A nanobody against an ASCH domain protein from Rothia nasimurium

The starting design is a 116-residue nanobody modelled against an ASCH domain-containing protein from Rothia nasimurium. The structures are computed rather than measured, so every effect on binding is a prediction. Numbering runs sequentially along each chain, not by an antibody scheme.

Target: MKALLNGQKTATSSLYRHYVESGEDLPGVGQTELVIDSAGQPVCLLETTRVELVEAHDVTDEFVRAEGEGFDSWDEWWRAHRDFWSQGDEGMPVTPKDLVVCQWVKLVAP

Starting design: EVQLVESGGGLVQAGGSLRLSCAASGSISSKNVMGWYRQAPGKQRVVVASIYGEDSTHYSNSVKGRFTISRDNAKNTVYLQMNSLKPEDTAVYYCWLYQRVLPQYWGQGTQVTVSS

The binder's CDR3 lies along a target strand, where Tyr98, Arg100 and Leu102 hydrogen-bond to the backbone at target Val51 and Leu53. In CDR2, Ser50 and His58 meet the helix carrying target Tyr16, while Tyr52 reaches target Glu55 and Leu99. In CDR1, Val33 rests on target Leu53, and Lys31 pairs with target Glu55 and Asp58. Framework residues Tyr37, Arg45, Val47 and Asn61 engage the target from Val20 to Asp25.

The first design carries Y52Q+Y98W, and predicted binding holds. Gln52 keeps the hydrogen bond to target Glu55. Trp98 spreads onto target Leu26 and Val51 but gives up tyrosine's backbone hydrogen bonds, perhaps an even trade. The starting design remains the best design so far.

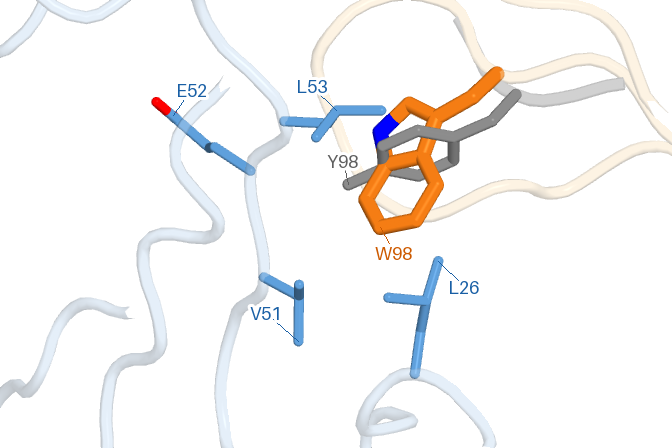
Y98W beside target Leu26, Val51, Glu52 and Leu53, with the old side chain gray, the new one orange and target residues blue. Each close-up shows one of several predicted models, with close polar atoms joined by dashes; the text goes by what most predictions agree on, which may be fewer bonds.

Against that reference, S50L+Y59L+Y98A+L102W is predicted to be worse. The model cannot place it reliably, so explanations rest on the old contacts. Leucine cannot make Ser50's hydrogen bond to target Tyr16, and alanine removes the ring lying on the target strand.

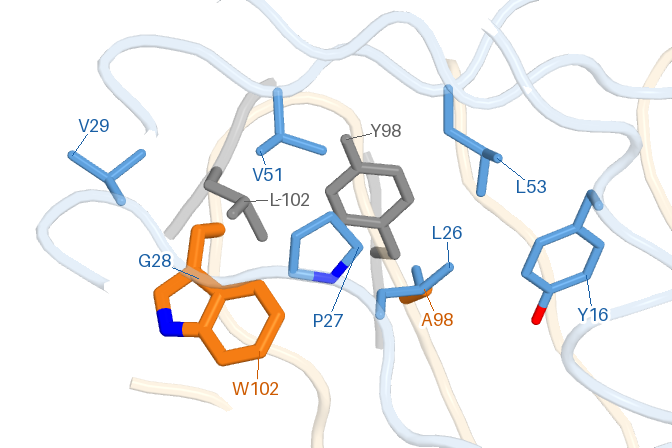
L102W and Y98A near target Tyr16, Leu26, Val29, Val51 and Leu53.

For this binder, Y52R+H58E+V101T is expected to hinder binding. No dependable complex emerges. Two CDR2 rings become charged side chains, which may poorly replace Tyr52 on target Leu99 and His58 on target Tyr16 and Val20.

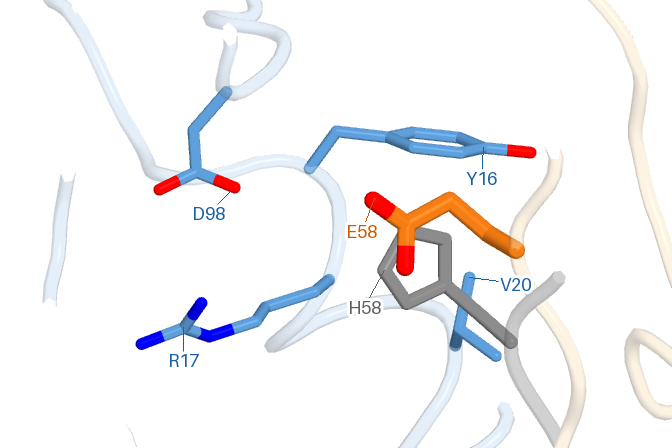
H58E with target Tyr16, Arg17, Val20 and Asp98.

Modelling suggests that with K31I+V33L the binder loses affinity. Its placement is again uncertain. Isoleucine cannot form Lys31's salt bridges, and the longer Leu33 may crowd target Leu53.

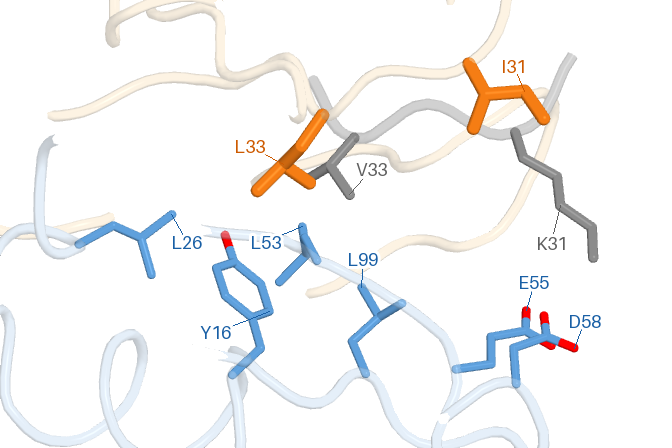
V33L and K31I near target Leu53, Glu55 and Asp58.

Swapping in V33A+Q104R should, by prediction, leave a weaker binder. There is no trustworthy structure to inspect. Gln104 only grazes target Leu26, so lost packing between binder Val33 and target Leu53 is a plausible cause, though untested alone.

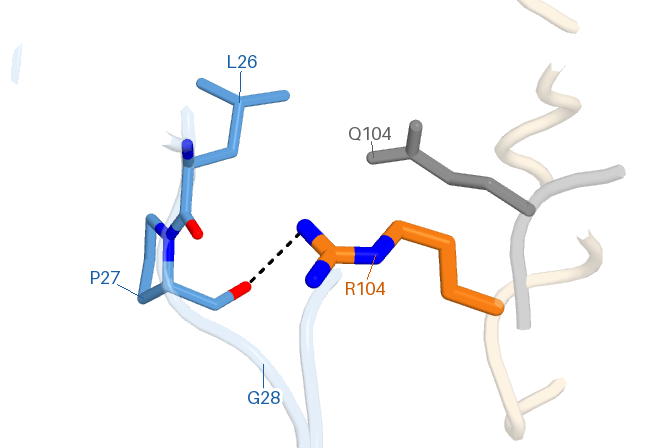
Q104R beside target Leu26, Pro27 and Gly28.

Next comes Y59L+V101D+L102Y, and predicted binding worsens. The binding geometry is unresolved. Asp101 would put a negative charge beside target Glu52, and Tyr102 might fit poorly where leucine meets target Gly28, Val29 and Val51.

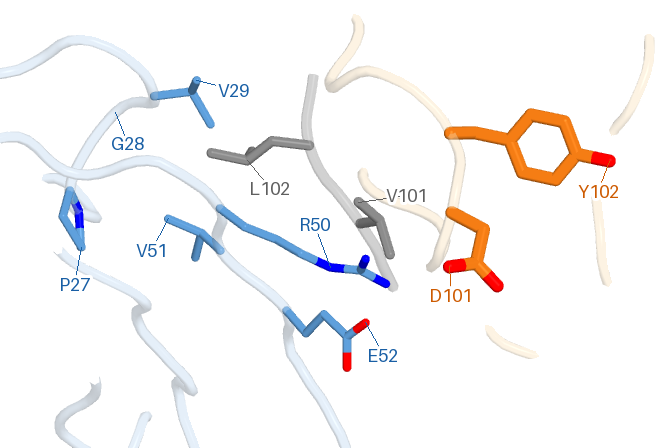
L102Y and V101D laid onto the earlier design's pose, near target Gly28, Val29, Val51 and Glu52.

Compared with the starting design, still the best so far, S56R+Q99E+R100L+V101R is predicted to be better. Arg101 takes over from Arg100 the salt bridge to target Glu52 and the backbone bond to target Leu53, and also reaches the backbone of target Asp58. Leu100 settles against target Leu53 and Leu99. Arg56, where serine made no lasting contact, hydrogen-bonds to the backbone of target Lys97, while Glu99 stays out of the interface. The gain may come from adding contacts while preserving the charge pair. All four substitutions are carried forward.

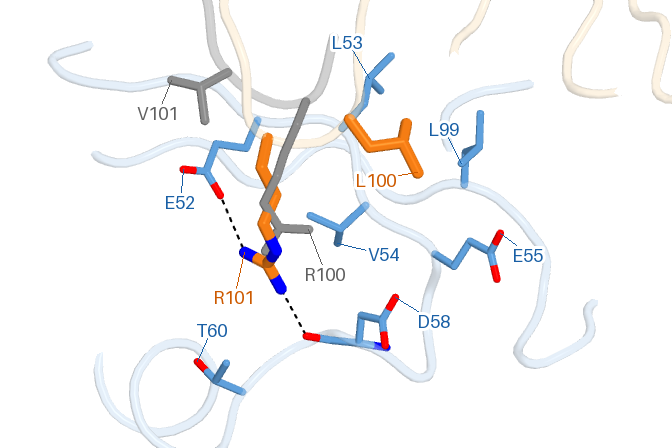
V101R and R100L among target Glu52, Leu53, Val54, Asp58 and Leu99.

On this new background, Y52R+R56A is expected to hinder binding. The model settles on no clear arrangement. Alanine cannot reach target Lys97 as Arg56 does, and arginine again displaces the Tyr52 ring from beside target Glu55 and Leu99.

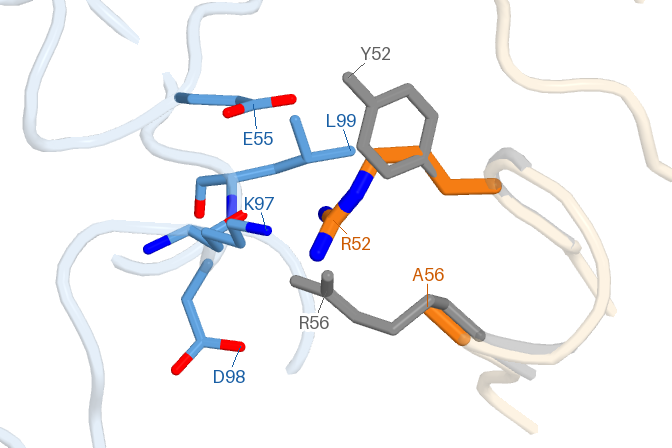
Y52R and R56A laid onto the earlier design's pose, near target Glu55, Lys97, Asp98 and Leu99.

With K31S+V33L+R56D+W96A, modelling suggests a large loss of affinity. No reliable complex forms. Both of these basic contacts, Lys31 and Arg56, disappear, and Asp56 would lie near target Asp98. Removing the bulky Trp96 may also unsettle the binder's own surface.

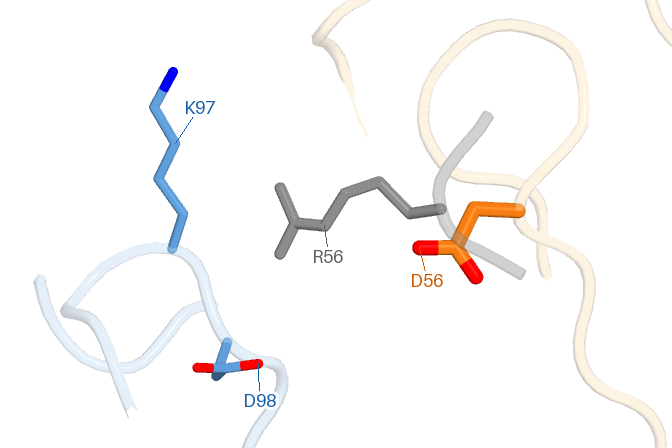
R56D beside target Lys97 and Asp98.

Swapping in H58Y+Y98W is predicted to give a much stronger binder. Tyr58 keeps histidine's contacts with target Arg17 and Val20 and adds target Tyr16 and Leu99. Trp98 extends beyond target Leu26 and Leu53 to target Val51, Glu52 and Val101. Larger rings plausibly bury these mostly nonpolar patches better, though neither substitution is tested alone. In the framework, Lys64 gains a salt bridge to target Glu21 as Arg45 loses its own to target Asp25. This becomes the best design so far.

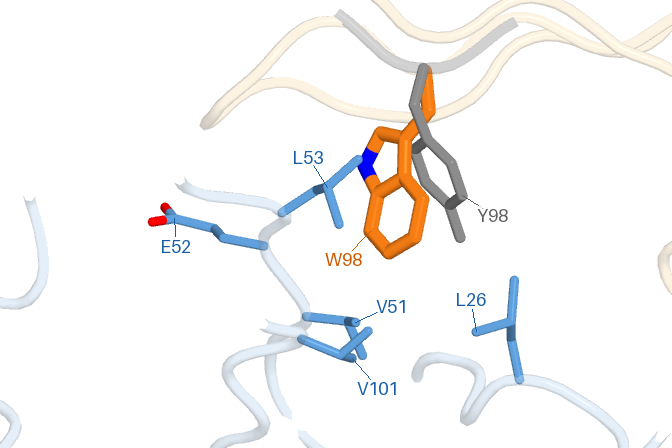
Y98W against target Leu26, Val51, Glu52, Leu53 and Val101.

The following design carries K31R+W98Y+L100F, and predicted binding worsens. Arg31 adds a salt bridge to target Asp58, but Tyr98 retreats to target Leu53 alone and Phe100 loses contact with that leucine. Binder Arg101 also loses its backbone bond there. A looser grip on the strand seems to outweigh the added charge pair.

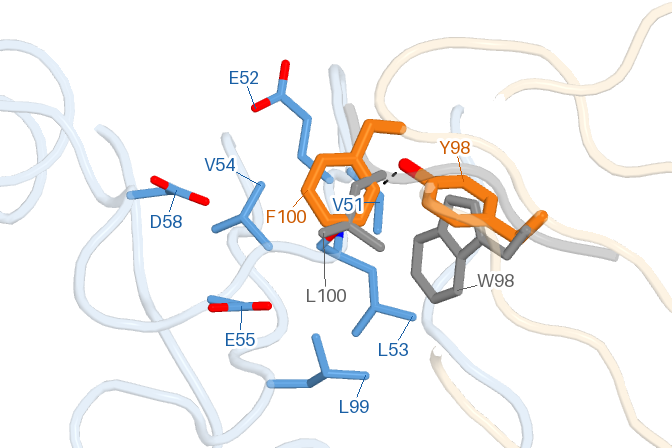
W98Y and L100F along target Val51, Glu52, Leu53 and Val54.

Against the best design so far, K31Y+Y58F is predicted to be equivalent, and is not kept. Phe58 covers the same target residues as tyrosine, suggesting that the hydroxyl matters little. Tyr31 merely brushes target Glu55, so the Lys31 salt bridge appears dispensable here.

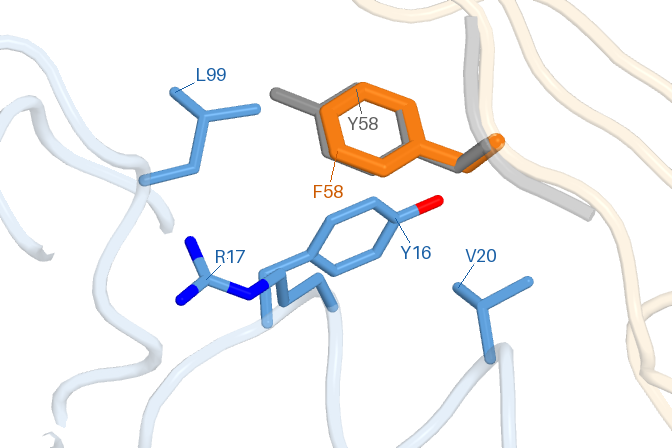
Y58F among target Tyr16, Arg17, Val20 and Leu99.

S50G+Y59R is expected to hinder binding. Glycine lacks the hydroxyl with which Ser50 hydrogen-bonds to target Tyr16. Arg59, like the tyrosine before it, hardly meets target Val20 and Glu21, and binder Lys64 loses its salt bridge to that glutamate. Either lost polar contact could contribute.

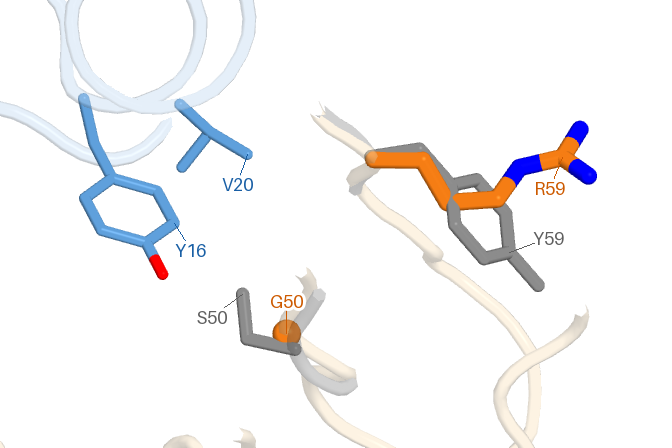
S50G and Y59R near target Tyr16 and Val20.

Modelling suggests that with W98F+R101G the binder loses affinity. Phe98 retains only target Leu26 and Leu53. Gly101 gives up all of arginine's contacts, including the salt bridge to target Glu52 and the bonds to the target backbone, which probably loosens CDR3.

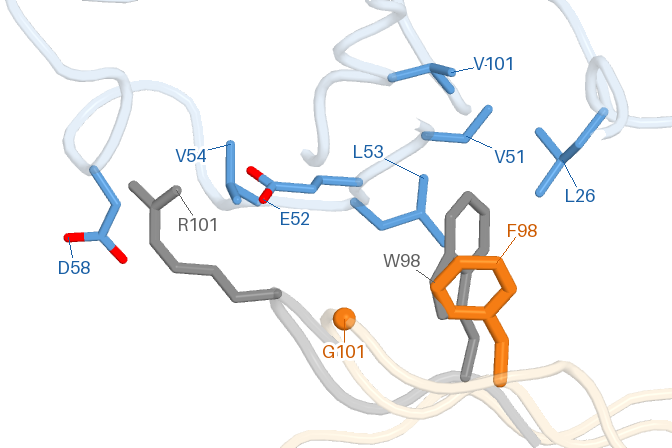
W98F and R101G near target Leu26, Glu52, Leu53, Val54 and Asp58.

Swapping in Y59H+W98F+L102G is predicted to leave a stronger binder. With Arg101 present, Phe98 covers target Leu26, Val51, Glu52 and Leu53, which points to R101G as the likelier cause of the previous loss. His59 remains marginal, and position 102, by now out of steady contact, stays so as glycine. Framework Tyr37 and Val47 regain hydrogen bonds to target Asp25 and Gly23, while the Lys64 salt bridge goes. The substituted residues' own contacts do not explain the gain. This is now the best design so far.

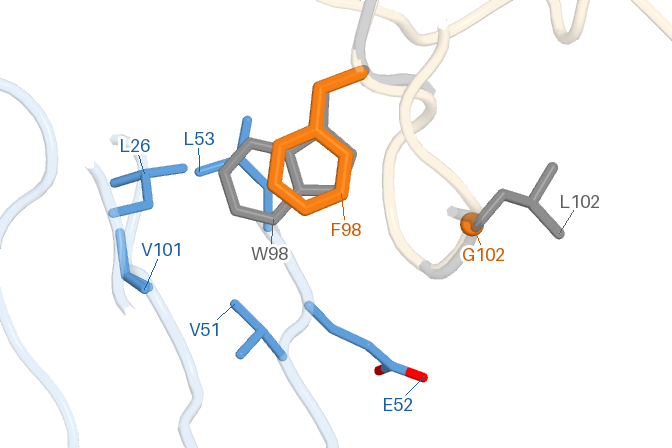
W98F and L102G, with target Leu26, Val51, Glu52, Leu53 and Val101.

The next design carries S50L+Y58H+W96L, and predicted binding worsens sharply. The model finds no convincing placement. All three original residues contact target Tyr16, so changing them together may dismantle the site that receives its ring.

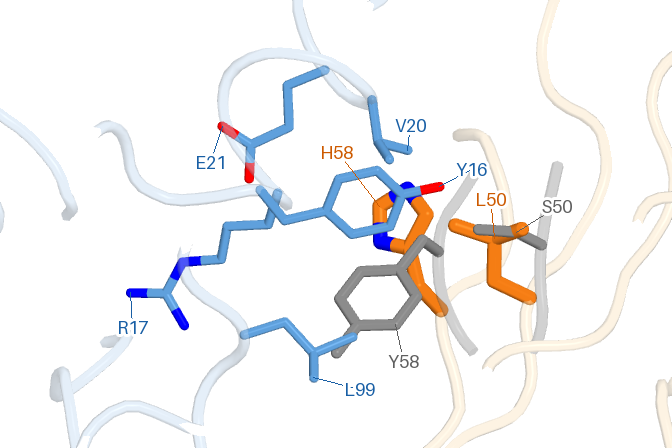
Y58H and S50L near target Tyr16, Arg17, Val20 and Leu99.

Relative to the best design so far, Y52M+Y58H+F98W is predicted to be equivalent, and is not kept. Met52 still touches target Leu99 but drops the bond to target Glu55. His58 stays on the helix while losing target Leu99, and Trp98 adds target Val101. Gains and losses may cancel, and Y58H alone seems unlikely to explain the preceding sharp fall.

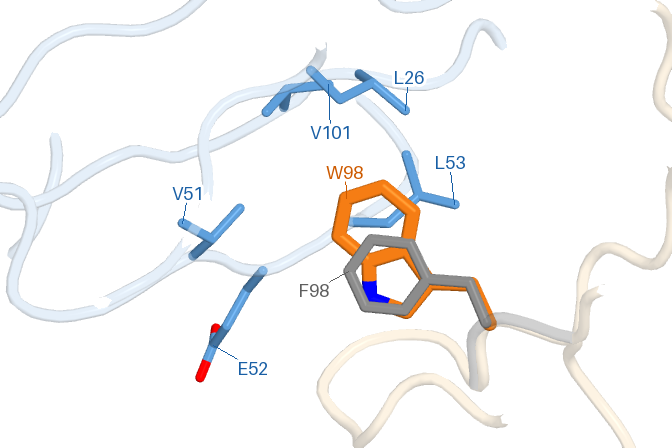
F98W against target Leu26, Val51, Glu52, Leu53 and Val101.

For this binder, Y52D+R56G+F98L is expected to hinder binding severely. The complex cannot be modelled with confidence. Asp52 would face the like-charged target Glu55, Gly56 has no side chain to reach target Lys97, and Leu98 lacks a broad ring to cover the strand.

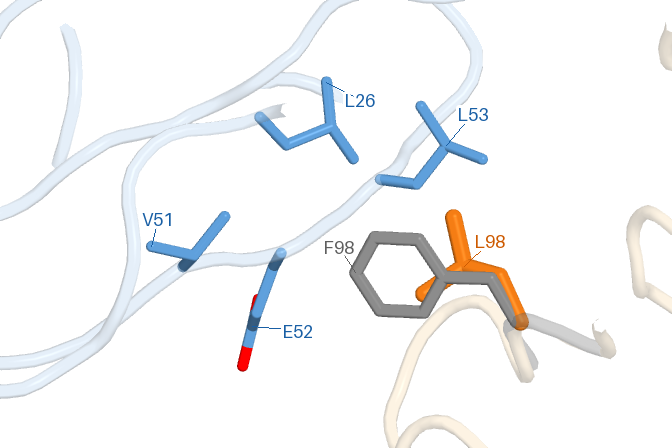
F98L laid onto the earlier design's pose, beside target Leu26, Val51, Glu52 and Leu53.

With K31Y+Y52Q+Y58D+L100F, modelling suggests a large loss of affinity. Asp58 keeps only target Val20 of the patch that tyrosine covers. Gln52 preserves the bond to target Glu55, Tyr31 makes no lasting contact, and Phe100 shifts from target Val54 toward Glu55 and Leu99. K31Y and Y52Q each appeared earlier in neutral designs, so suspicion falls on Y58D, possibly with L100F.

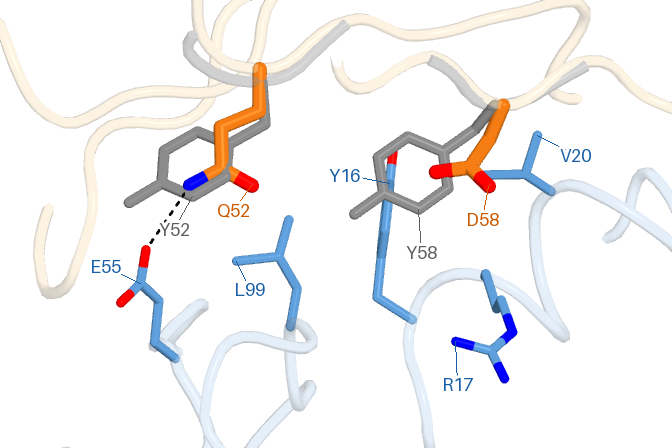
Y58D and Y52Q near target Tyr16, Arg17, Val20, Glu55 and Leu99.

The best design overall carries S56R+H58Y+Y59H+Y98F+Q99E+R100L+V101R+L102G. It is predicted to bind far better than the starting design, and its interface is modelled with confidence.

Final design: EVQLVESGGGLVQAGGSLRLSCAASGSISSKNVMGWYRQAPGKQRVVVASIYGEDRTYHSNSVKGRFTISRDNAKNTVYLQMNSLKPEDTAVYYCWLFELRGPQYWGQGTQVTVSS

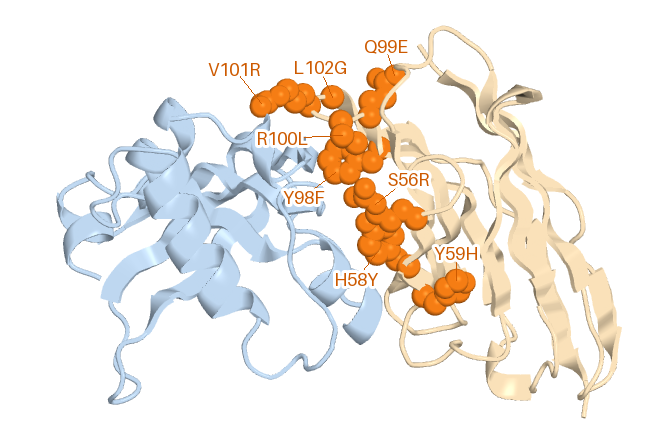
The whole final complex, with the target pale blue, the binder pale orange and side chains that differ from the start as orange spheres.

For this target, the predictions favor an aromatic ring over each of two patches: phenylalanine or tryptophan at binder position 98, covering target Leu26 and Val51 to Leu53, and tyrosine or phenylalanine at 58, covering target Tyr16, Arg17, Val20 and Leu99. Histidine at 58 is also tolerated. Along the strand they favor Leu100 for nonpolar packing and Arg101 for the salt bridge to target Glu52, with Arg56 reaching the backbone of target Lys97. Ser50 and Trp96 beside target Tyr16, Val33 on target Leu53, and an uncharged residue such as tyrosine at 52 are best kept, along with the framework residues facing target Val20 to Asp25. Binder position 31 appears more forgiving.

The predictions disfavor acidic residues at binder positions 52, 56, 58 and 101, arginine at 52, nonaromatic residues at 98, phenylalanine at 100, and size changes at 33 or 50. Each was tested only alongside other substitutions, so these cautions are inferences from recurring patterns.